# Side-chain replacements in a minibinder for NADPH-dependent FMN reductase

Target, NADPH-dependent FMN reductase: MEKNRKIVGLCGSLRKGSYNAMLLKVAGSLIPKDIEFETVSFEDVPVYNEDHDLPQVEERPASVVKFRNALATADAFIIVSPEYNYSIPGGLKNAIDWASRGKDSPLMHKPVALMGATQGMWGTVRMQNAFSPVFTFLNMNPVLQPEVLIAQAQNKFDDNGNLNDEKTISIIQKKIDNLISASKV

Starting minibinder: MTPEERAAHALTRAFNIRALRALLEYDDNFTPAVRRLFELNLANAEANRPGADDPEVLDAYQRLIDETTDPEQRAAAIRVFQHMLRKYGIRR

Predicted structure:
Amino acid sequence: MEKNRKIVGLCGSLRKGSYNAMLLKVAGSLIPKDIEFETVSFEDVPVYNEDHDLPQVEERPASVVKFRNALATADAFIIVSPEYNYSIPGGLKNAIDWASRGKDSPLMHKPVALMGATQGMWGTVRMQNAFSPVFTFLNMNPVLQPEVLIAQAQNKFDDNGNLNDEKTISIIQKKIDNLISASKV
Amino acid sequence: MTPEERAAHALTRAFNIRALRALLEYDDNFTPAVRRLFELNLANAEANRPGADDPEVLDAYQRLIDETTDPEQRAAAIRVFQHMLRKYGIRR
């Protein structure tokens, strides 16, 4: 008997009703039922401060410990994010900074699928480029193909948050299939 | 250029090629002006050319601005174009 694999999802937007929240929900719905999927929020993770981290303290802030423990259950990650100021949203990057610390980092060496949605034409290209050195430092295994850049999201998601564009669904499914393949090692 | 800088440049270029191919293959809703811009950027990236001062790229950007009727989207396109012109010292 094999343990069920688990994928943890993070959304870089904290705004309710964001296209990236809709995208993460669609991605979750495309995961095979025998793979566990959990979304984890970083909304209550404080700004990184080394004075509140090991070894300066005996225990990290409770919200950080909870967040890191939730990430530690994952065999693989899905990160879906908007592009703020051509880059990674500050809150998402801050949460990653907390999760990155120590030899026991729940992110180190893990497969990851990065996606993004925007109303503009570039589909979060610059945000995704900004993640390259982050994944390199953490020795993460990003799924390189296909790239998922949801441009003109207002034309893809309906008013109820449903995605009906067959090509968009297909590229998300392919990315998830490749993430699942990468996580079997 | 250091080996680390060379490697970072190569990774960014490889990602940009994959991203442009994905946008062109999987999104049928781009206008002809946007598709032309992406095609030009892809060709320049594949040939390892800078592309930002390519006259055809500049013309495609101008056409994109001209075709954009939504005021907020048009203003955003103008800002990107002006930034590109300043960065490369181009007068238009």
């Amino acid at each position: 008997m094999e343990k069920n694999r688990k994928i943890v999802g993070l959304c870089g937007s904290l705004r309710k009703g964001s296209y990236n929240a809709m995208l993460l929900k669609v991605a979750g719905s495309l995961i095979p039922k025998d793979i566990e999927f959990e979304t984890v929020s970083f909304e209550d993770v404080p700004v990184y401060n080394e004075d509140h981290d090991l070894p300066q303290v005996e225990e990290r802030p409770a919200s950080v410990v909870k967040f890191r423990n939730a990430l530690a259950t994952a065999d693989a990650f899905i990160i879906v994010s908007p592009e703020y100021n051509y880059s990674i949203p500050g809150g998402l990057k801050n949460a990653i900074d907390w999760a990155s610390r120590g030899k026991d980092s729940p992110l180190m060496h893990k497969p990851v699928a990065l996606m993004g949605a925007t109303q503009g034409m570039w589909g979060t290209v610059r945000m995704q480029n900004a993640f390259s050195p982050v994944f390199t430092f953490l020795n993460m295994n990003p799924v390189l193909q296909p790239e998922v850049l949801i441009a003109q999201a207002q034309n893809k998601f309906d008013d109820n948050g449903n995605l009906n564009d067959e090509k968009t669904i297909s590229i998300i499914q392919k990315k998830i299939d490749n993430l699942i393949s990468a996580s079997k090692v | 250029m250091t080996p680390e800088e060379r490697a970072a440049h190569a990774l960014t270029r490889a990602f940009n090629i994959r991203a442009l191919r994905a946008l062109l293959e999987y999104d049928d809703n781009f206008t002809p002006a946007v598709r032309r811009l992406f095609e030009l950027n892809l060709a320049n990236a594949e040939a390892n050319r800078p592309g930002a001062d390519d006259p055809e790229v500049l013309d495609a950007y101008q056409r994109l601005i001209d075709e954009t009727t939504d005021p907020e989207q048009r203003a955003a396109a103008i800002r990107v174009f002006q930034h590109m012109l300043r960065k490369y010292g181009i007068r238009r």

All structures and effects here come from computer prediction, and none has been measured in a lab.

## Trial 1: V80D

The binder's Val80, on helix 4, only grazes target Tyr86. Here's the takeaway for V80D: predicted binding improves greatly. Asp80 hydrogen-bonds to the target's Tyr86 and Trp122 and forms a salt bridge with its Arg126, so a carboxylate probably suits this cluster of donors. Binder Leu23 and His83 also settle against the target. This variant becomes the template, the running best on which later trials build.

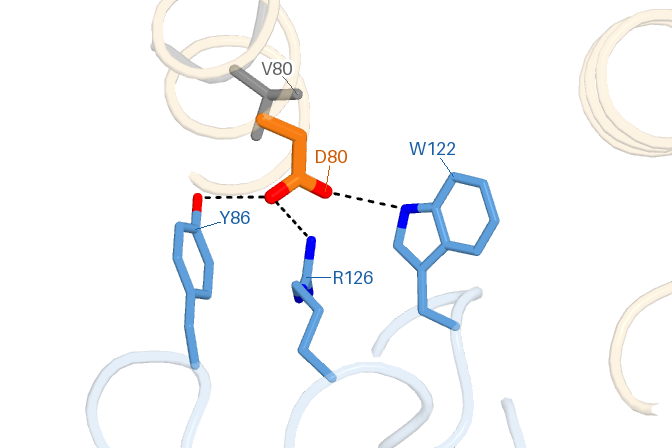
V80D, with the old side chain in gray, the new one in orange, and target Tyr86, Trp122 and Arg126 in blue. Each close-up shows one of several predicted models, with close polar atoms joined by dashes; the text counts only contacts that most of the models share.

## Trial 2: L23W

Leu23, on the binder's helix 1, rests against target Leu149. The L23W mutation severely compromises predicted affinity for the target. No reliable binding arrangement emerges, perhaps because the indole is too bulky for this space.

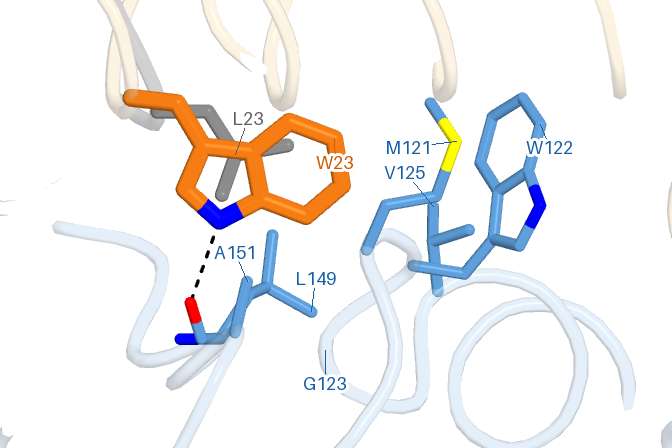
L23W amid target Trp122, Val125 and Leu149.

## Trial 3: L23I + D28N

Binder Leu23 contacts target Leu149, while the binder's loop residue Asp28 forms a salt bridge with target Lys167. L23I + D28N seems to diminish modelled affinity sharply. The binder cannot be placed with confidence. Altered branching at 23, lost charge at 28, or both could be responsible.

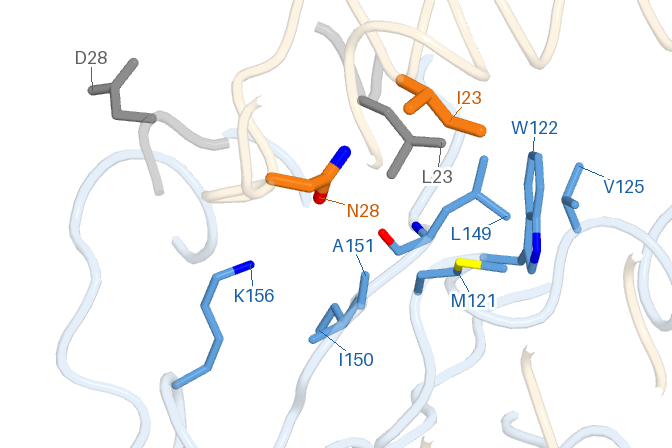
L23I + D28N with target Trp122, Leu149 and Lys156.

## Trial 4: F30L + F38M

The binder's loop residue Phe30 lies against target Met121, Ala151 and Gln152, and its Phe38, on helix 2, against target Met121 and Trp122. The takeaway for this pair: predicted binding deteriorates badly. Leu30 makes only glancing contact, and Met38 keeps Met121 but loses Trp122. Broad aromatic rings may cover this patch better, though the two effects cannot be separated.

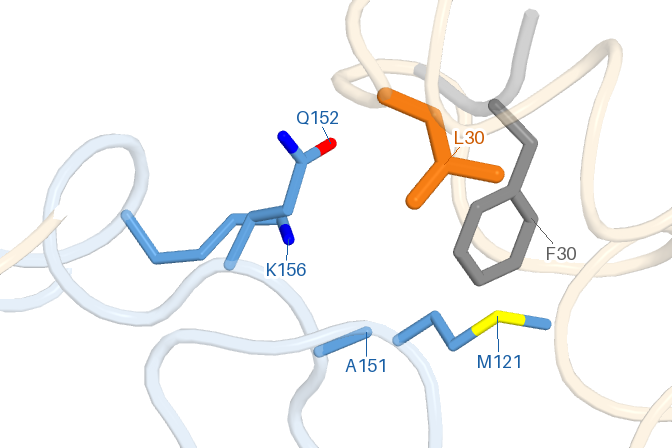
F30L beside target Met121, Ala151 and Gln152.

## Trial 5: F15E + D27N

Phe15, on binder helix 1, spans target Val125, Gln128, Asn129 and Glu147. In the binder's loop, Asp27 pairs with target Lys156. The double mutation heavily compromises computed affinity. Asn27 hydrogen-bonds to Lys156 and the backbone of target Leu149, but Glu15 merely brushes Asn129. Lost ring packing and a negative charge near Glu147 are plausible costs, as is the lost salt bridge at 27.

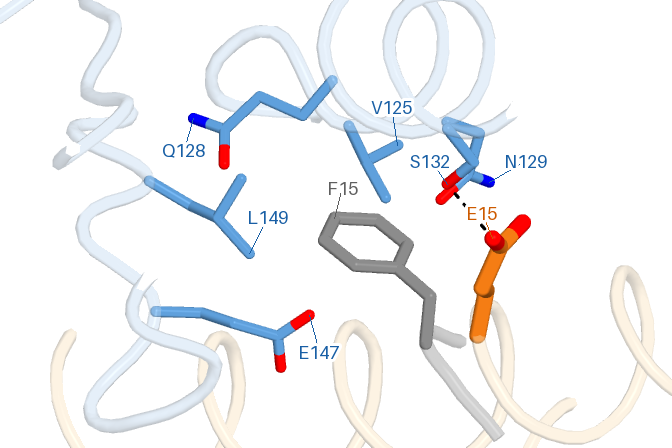
F15E with target Val125, Gln128, Asn129 and Glu147.

## Trial 6: F38R

Binder Phe38 covers target Met121 and Trp122. F38R seems to diminish predicted affinity drastically. No dependable complex results, suggesting that this nonpolar patch accommodates a charged side chain poorly.

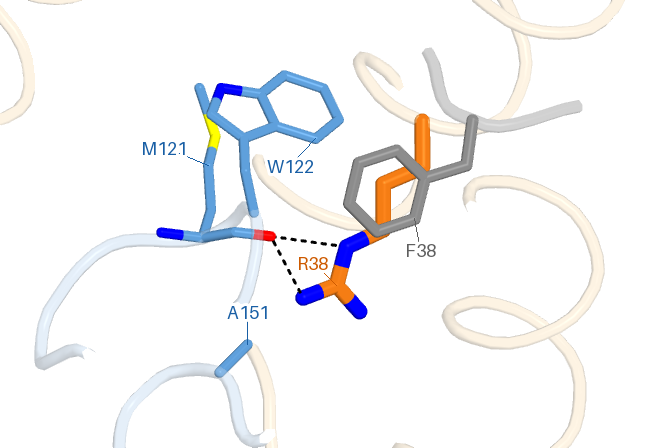
F38R near target Met121, Trp122 and Ala151.

## Trial 7: E25Q

Glu25, on binder helix 1, hydrogen-bonds through its backbone to target Lys167. Here's the takeaway for E25Q: modelled binding deteriorates. Gln25 hardly reaches Lys167, and binder Arg18 loses its hold on target Leu144. A backbone bond needs no particular side chain, so the acid may help through longer-range attraction to the lysine.

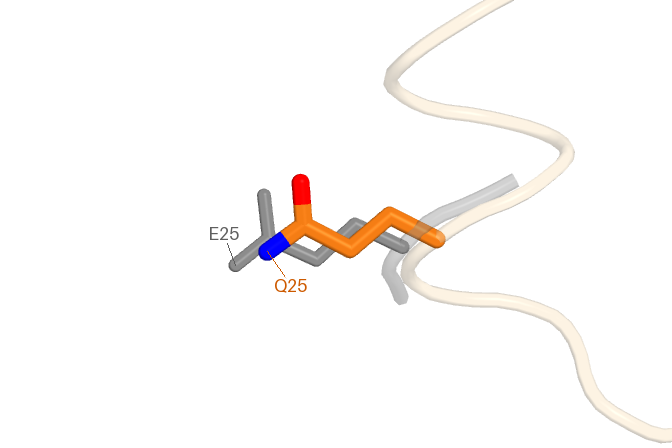
E25Q, with no target residue near enough to draw.

## Trial 8: Y26F + A76Q

Tyr26, on binder helix 1, leans on target Ile171 and hydrogen-bonds to target Lys174. Ala76, on binder helix 4, has no steady partner. These mutations greatly compromise predicted affinity. The binder's placement becomes uncertain. Removing the tyrosine hydroxyl may matter, but Gln76 could also contribute.

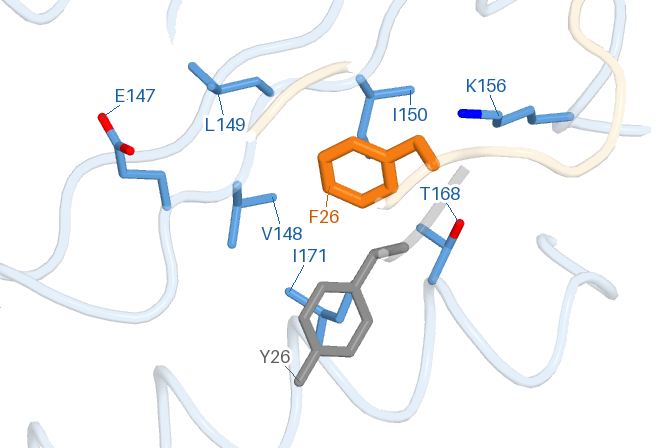
Y26F with target Glu147, Leu149 and Ile171.

## Trial 9: Y26H + L37Y

Binder Tyr26 engages target Ile171 and Lys174, whereas Leu37, on binder helix 2, just skims target Met121 and Trp122. Y26H + L37Y seems to diminish computed affinity. Tyr37 now packs against both neighbors, and His26 keeps Ile171 but lacks the Lys174 bond. Binder Asn16 and Arg18 also lose hydrogen bonds, and these losses may outweigh the added packing.

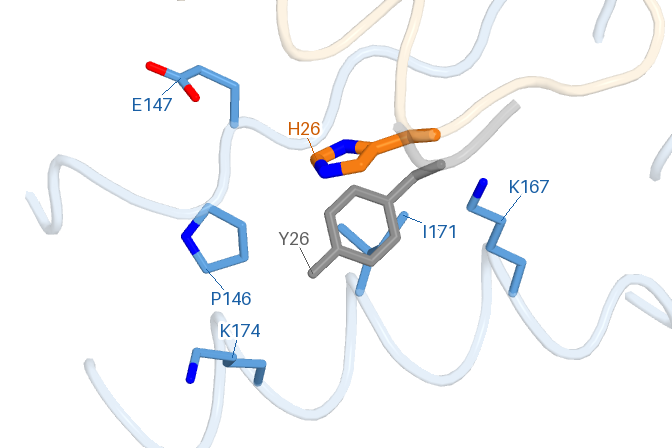
Y26H beside target Ile171 and Lys174.

## Trial 10: D80V + H83D

On binder helix 4, Asp80 bonds with target Tyr86, Trp122 and Arg126, and His83 rests on that same tyrosine. The takeaway here: predicted binding deteriorates steeply. No trustworthy pose remains. Undoing V80D probably explains much of this, given trial 1, while the share of H83D is unknown.

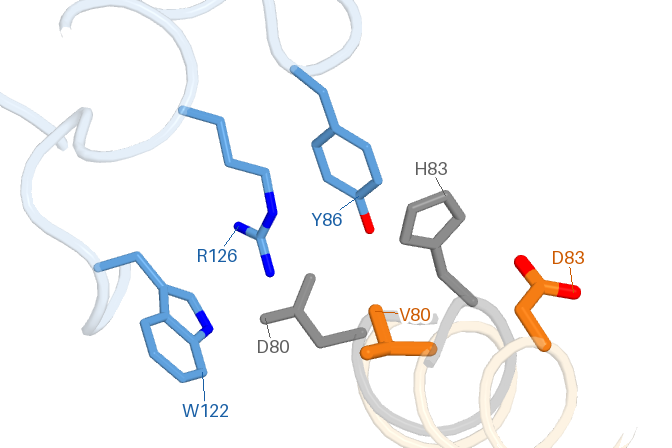
D80V + H83D with target Tyr86, Trp122 and Arg126.

## Trial 11: F15S + Y26W

Binder Phe15 covers the target surface around Val125 and Asn129, and binder Tyr26 meets target Ile171 and Lys174. The two mutations severely compromise modelled affinity. The complex is too uncertain to interpret. Serine could leave a gap, and tryptophan could crowd its site.

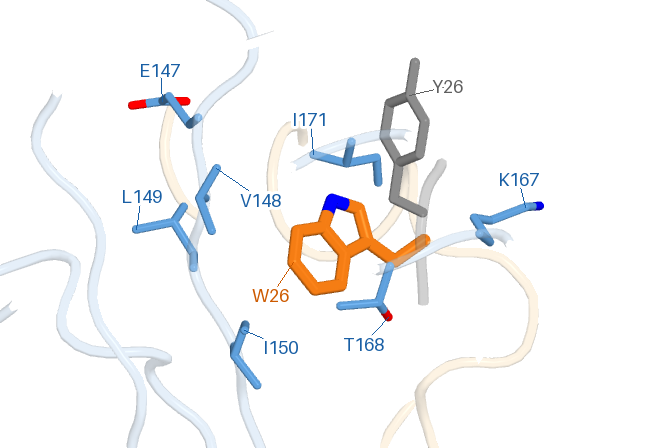
Y26W among target Glu147, Lys167 and Ile171.

## Trial 12: D28Q + H83G

The binder's Asp28 pairs with target Lys167, and its His83 touches target Tyr86. D28Q + H83G seems to diminish predicted affinity greatly. Again, no clear docking arrangement appears. Glutamine removes a charge, while glycine removes a side chain and tends to loosen helices, so either could hurt.

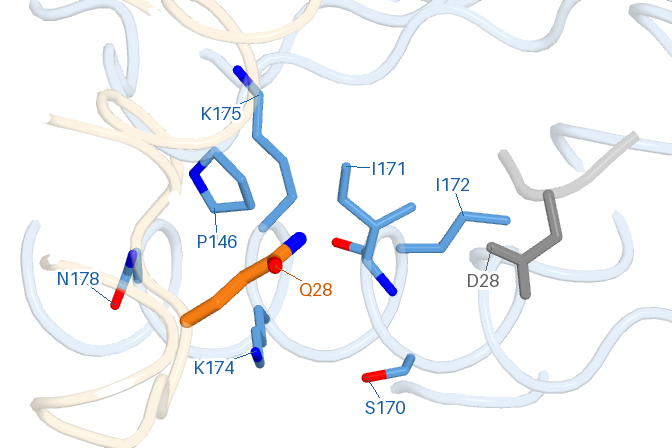
D28Q, overlaid on the earlier design's pose, with target Ser170, Ile171 and Lys174.

## Trial 13: A22L + L37F

Ala22, on binder helix 1, sits against target Glu147, while binder Leu37 lightly touches target Met121 and Trp122. Here's the takeaway for A22L + L37F: computed binding deteriorates sharply. The binder finds no convincing position. Both replacements add bulk, and crowding at the small alanine's site is one possible cause.

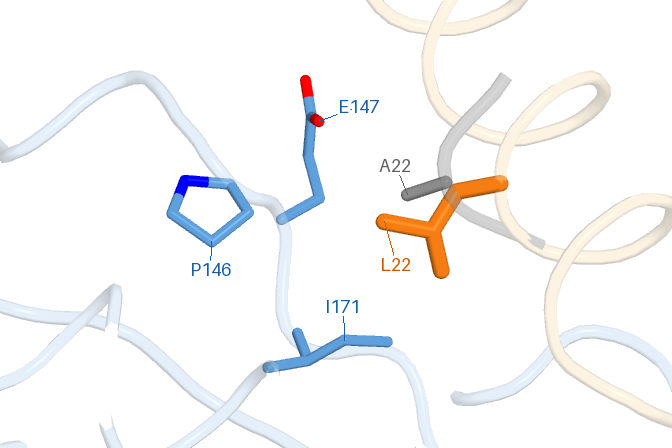
A22L near target Pro146, Glu147 and Ile171.

## Trial 14: N29T + V34Q

The binder's loop residue Asn29 grazes target Gln152 and Lys156, and its Val34, on helix 2, contacts target Met121. The N29T + V34Q mutations boost predicted affinity for the target. Thr29 hydrogen-bonds to Gln152 through both backbone and side chain, and rests against Lys156. Gln34 retains Met121 and also bonds to Gln152. Holding that glutamine from both positions probably steadies the interface. Both replacements join the template.

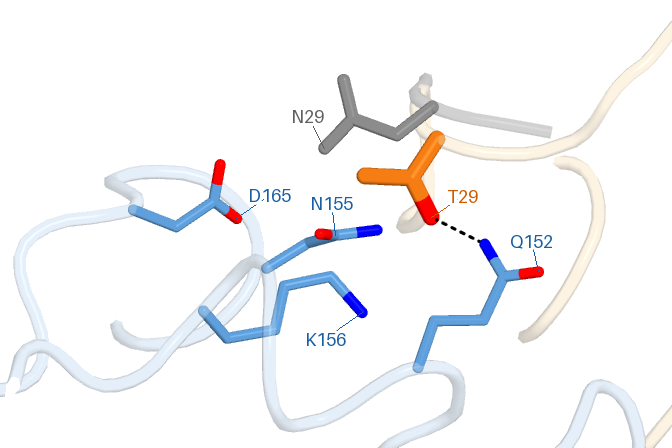
N29T with target Gln152, Asn155 and Lys156.

## Trial 15: T29D + Q34V

Binder Thr29 and Gln34 share target Gln152 as a hydrogen-bond partner. T29D + Q34V seems to diminish modelled affinity. Val34 still meets target Met121, but Asp29 makes only faint contacts and no salt bridge to target Lys156. Losing the bonds to Gln152 is the likely cost.

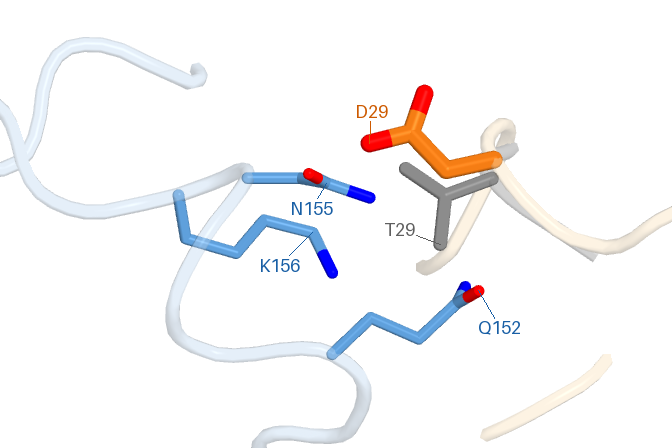
T29D beside target Gln152, Asn155 and Lys156.

## Trial 16: Y26Q + H83D

Binder Tyr26 contacts target Ile171 and Lys174, and binder His83 lies on target Tyr86. The takeaway for these replacements: predicted binding deteriorates. Gln26 and Asp83 preserve the packing on Ile171 and Tyr86, but the Lys174 bond disappears and binder Arg18 releases target Leu144. This fits a role for the tyrosine hydroxyl, although Tyr26 is never replaced alone.

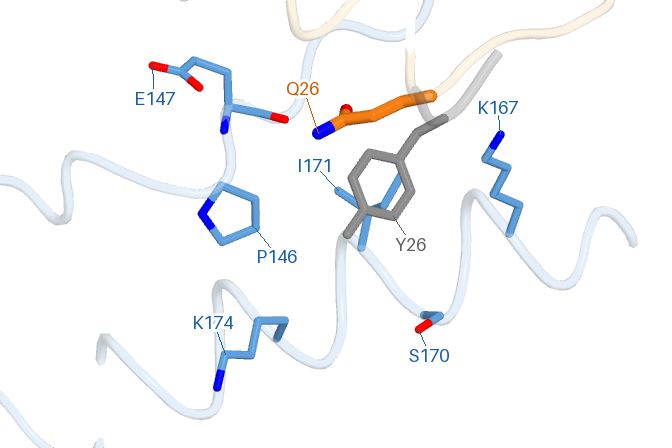
Y26Q with target Lys167, Ile171 and Lys174.

## Trial 17: R18N + F38M

Arg18, on binder helix 1, bonds to the target's Leu144 backbone, lies along its Gln145 and forms a salt bridge with its Glu147. Binder Phe38 covers target Met121 and Trp122. The paired mutations compromise computed affinity. Met38 keeps both partners this time, whereas Asn18 scarcely reaches the target, suggesting that arginine's length and charge matter.

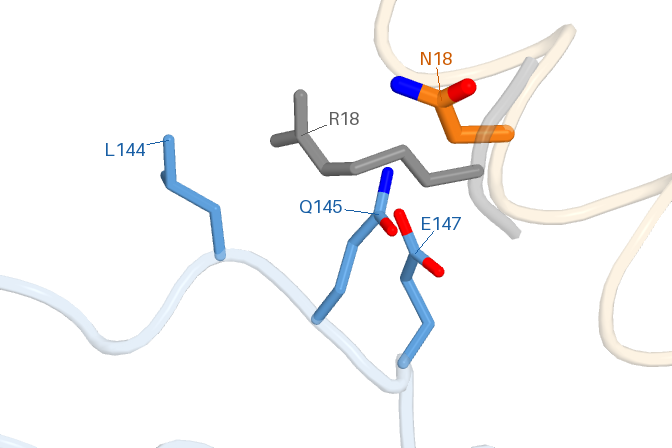
R18N near target Leu144, Gln145 and Glu147.

## Trial 18: L11R + L64V

Leu11, on binder helix 1, brushes target Ser132 and Thr136, and Leu64, on binder helix 3, rests on target Met121. L11R + L64V seems to enhance predicted affinity. Arg11 remains peripheral, Val64 largely lets go of Met121, and binder Tyr61 gains contact with target Trp122. That contact may help, but the contacts do not clearly explain the gain. Both replacements enter the template.

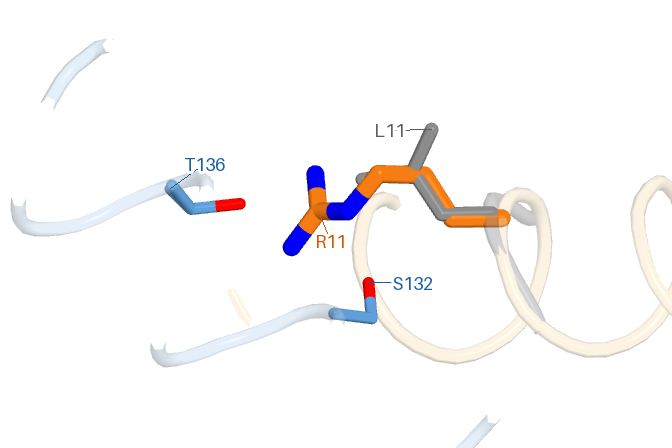
L11R beside target Ser132 and Thr136.

## The resulting design

The best design overall carries L11R + N29T + V34Q + L64V + V80D. Its interface is confidently modelled, and its predicted binding is far better than that of the starting design.

Final sequence: MTPEERAAHARTRAFNIRALRALLEYDDTFTPAQRRLFELNLANAEANRPGADDPEVLDAYQRVIDETTDPEQRAAAIRDFQHMLRKYGIRR

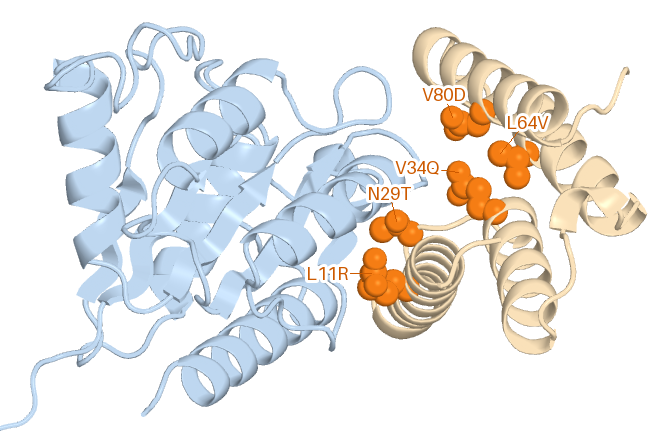
The whole final complex, with the target pale blue, the binder pale orange and side chains that differ from the start as orange spheres.

## What this target wants from a binder

The predictions most clearly favor aspartate at binder position 80, facing target Tyr86, Trp122 and Arg126. They also favor phenylalanines at binder positions 30 and 38, around target Met121, and at 15, against target Val125 and Asn129. A leucine at binder position 23 suits target Leu149.

Among polar contacts, they favor binder Arg18 opposite target Glu147, binder Tyr26 reaching target Lys174, and binder Thr29 and Gln34 together at target Gln152. Acids at binder positions 25, 27 and 28 complement target Lys156 and Lys167. Binder Arg11 and Val64 are favored as a pair, for unclear reasons.

On the binder, the predictions argue against tryptophan at 23, arginine at 38 and neutralizing Glu25. Enlarging Ala22, removing the interface's aromatic rings and breaking its salt bridges also look unfavorable, though much of that evidence comes from paired replacements.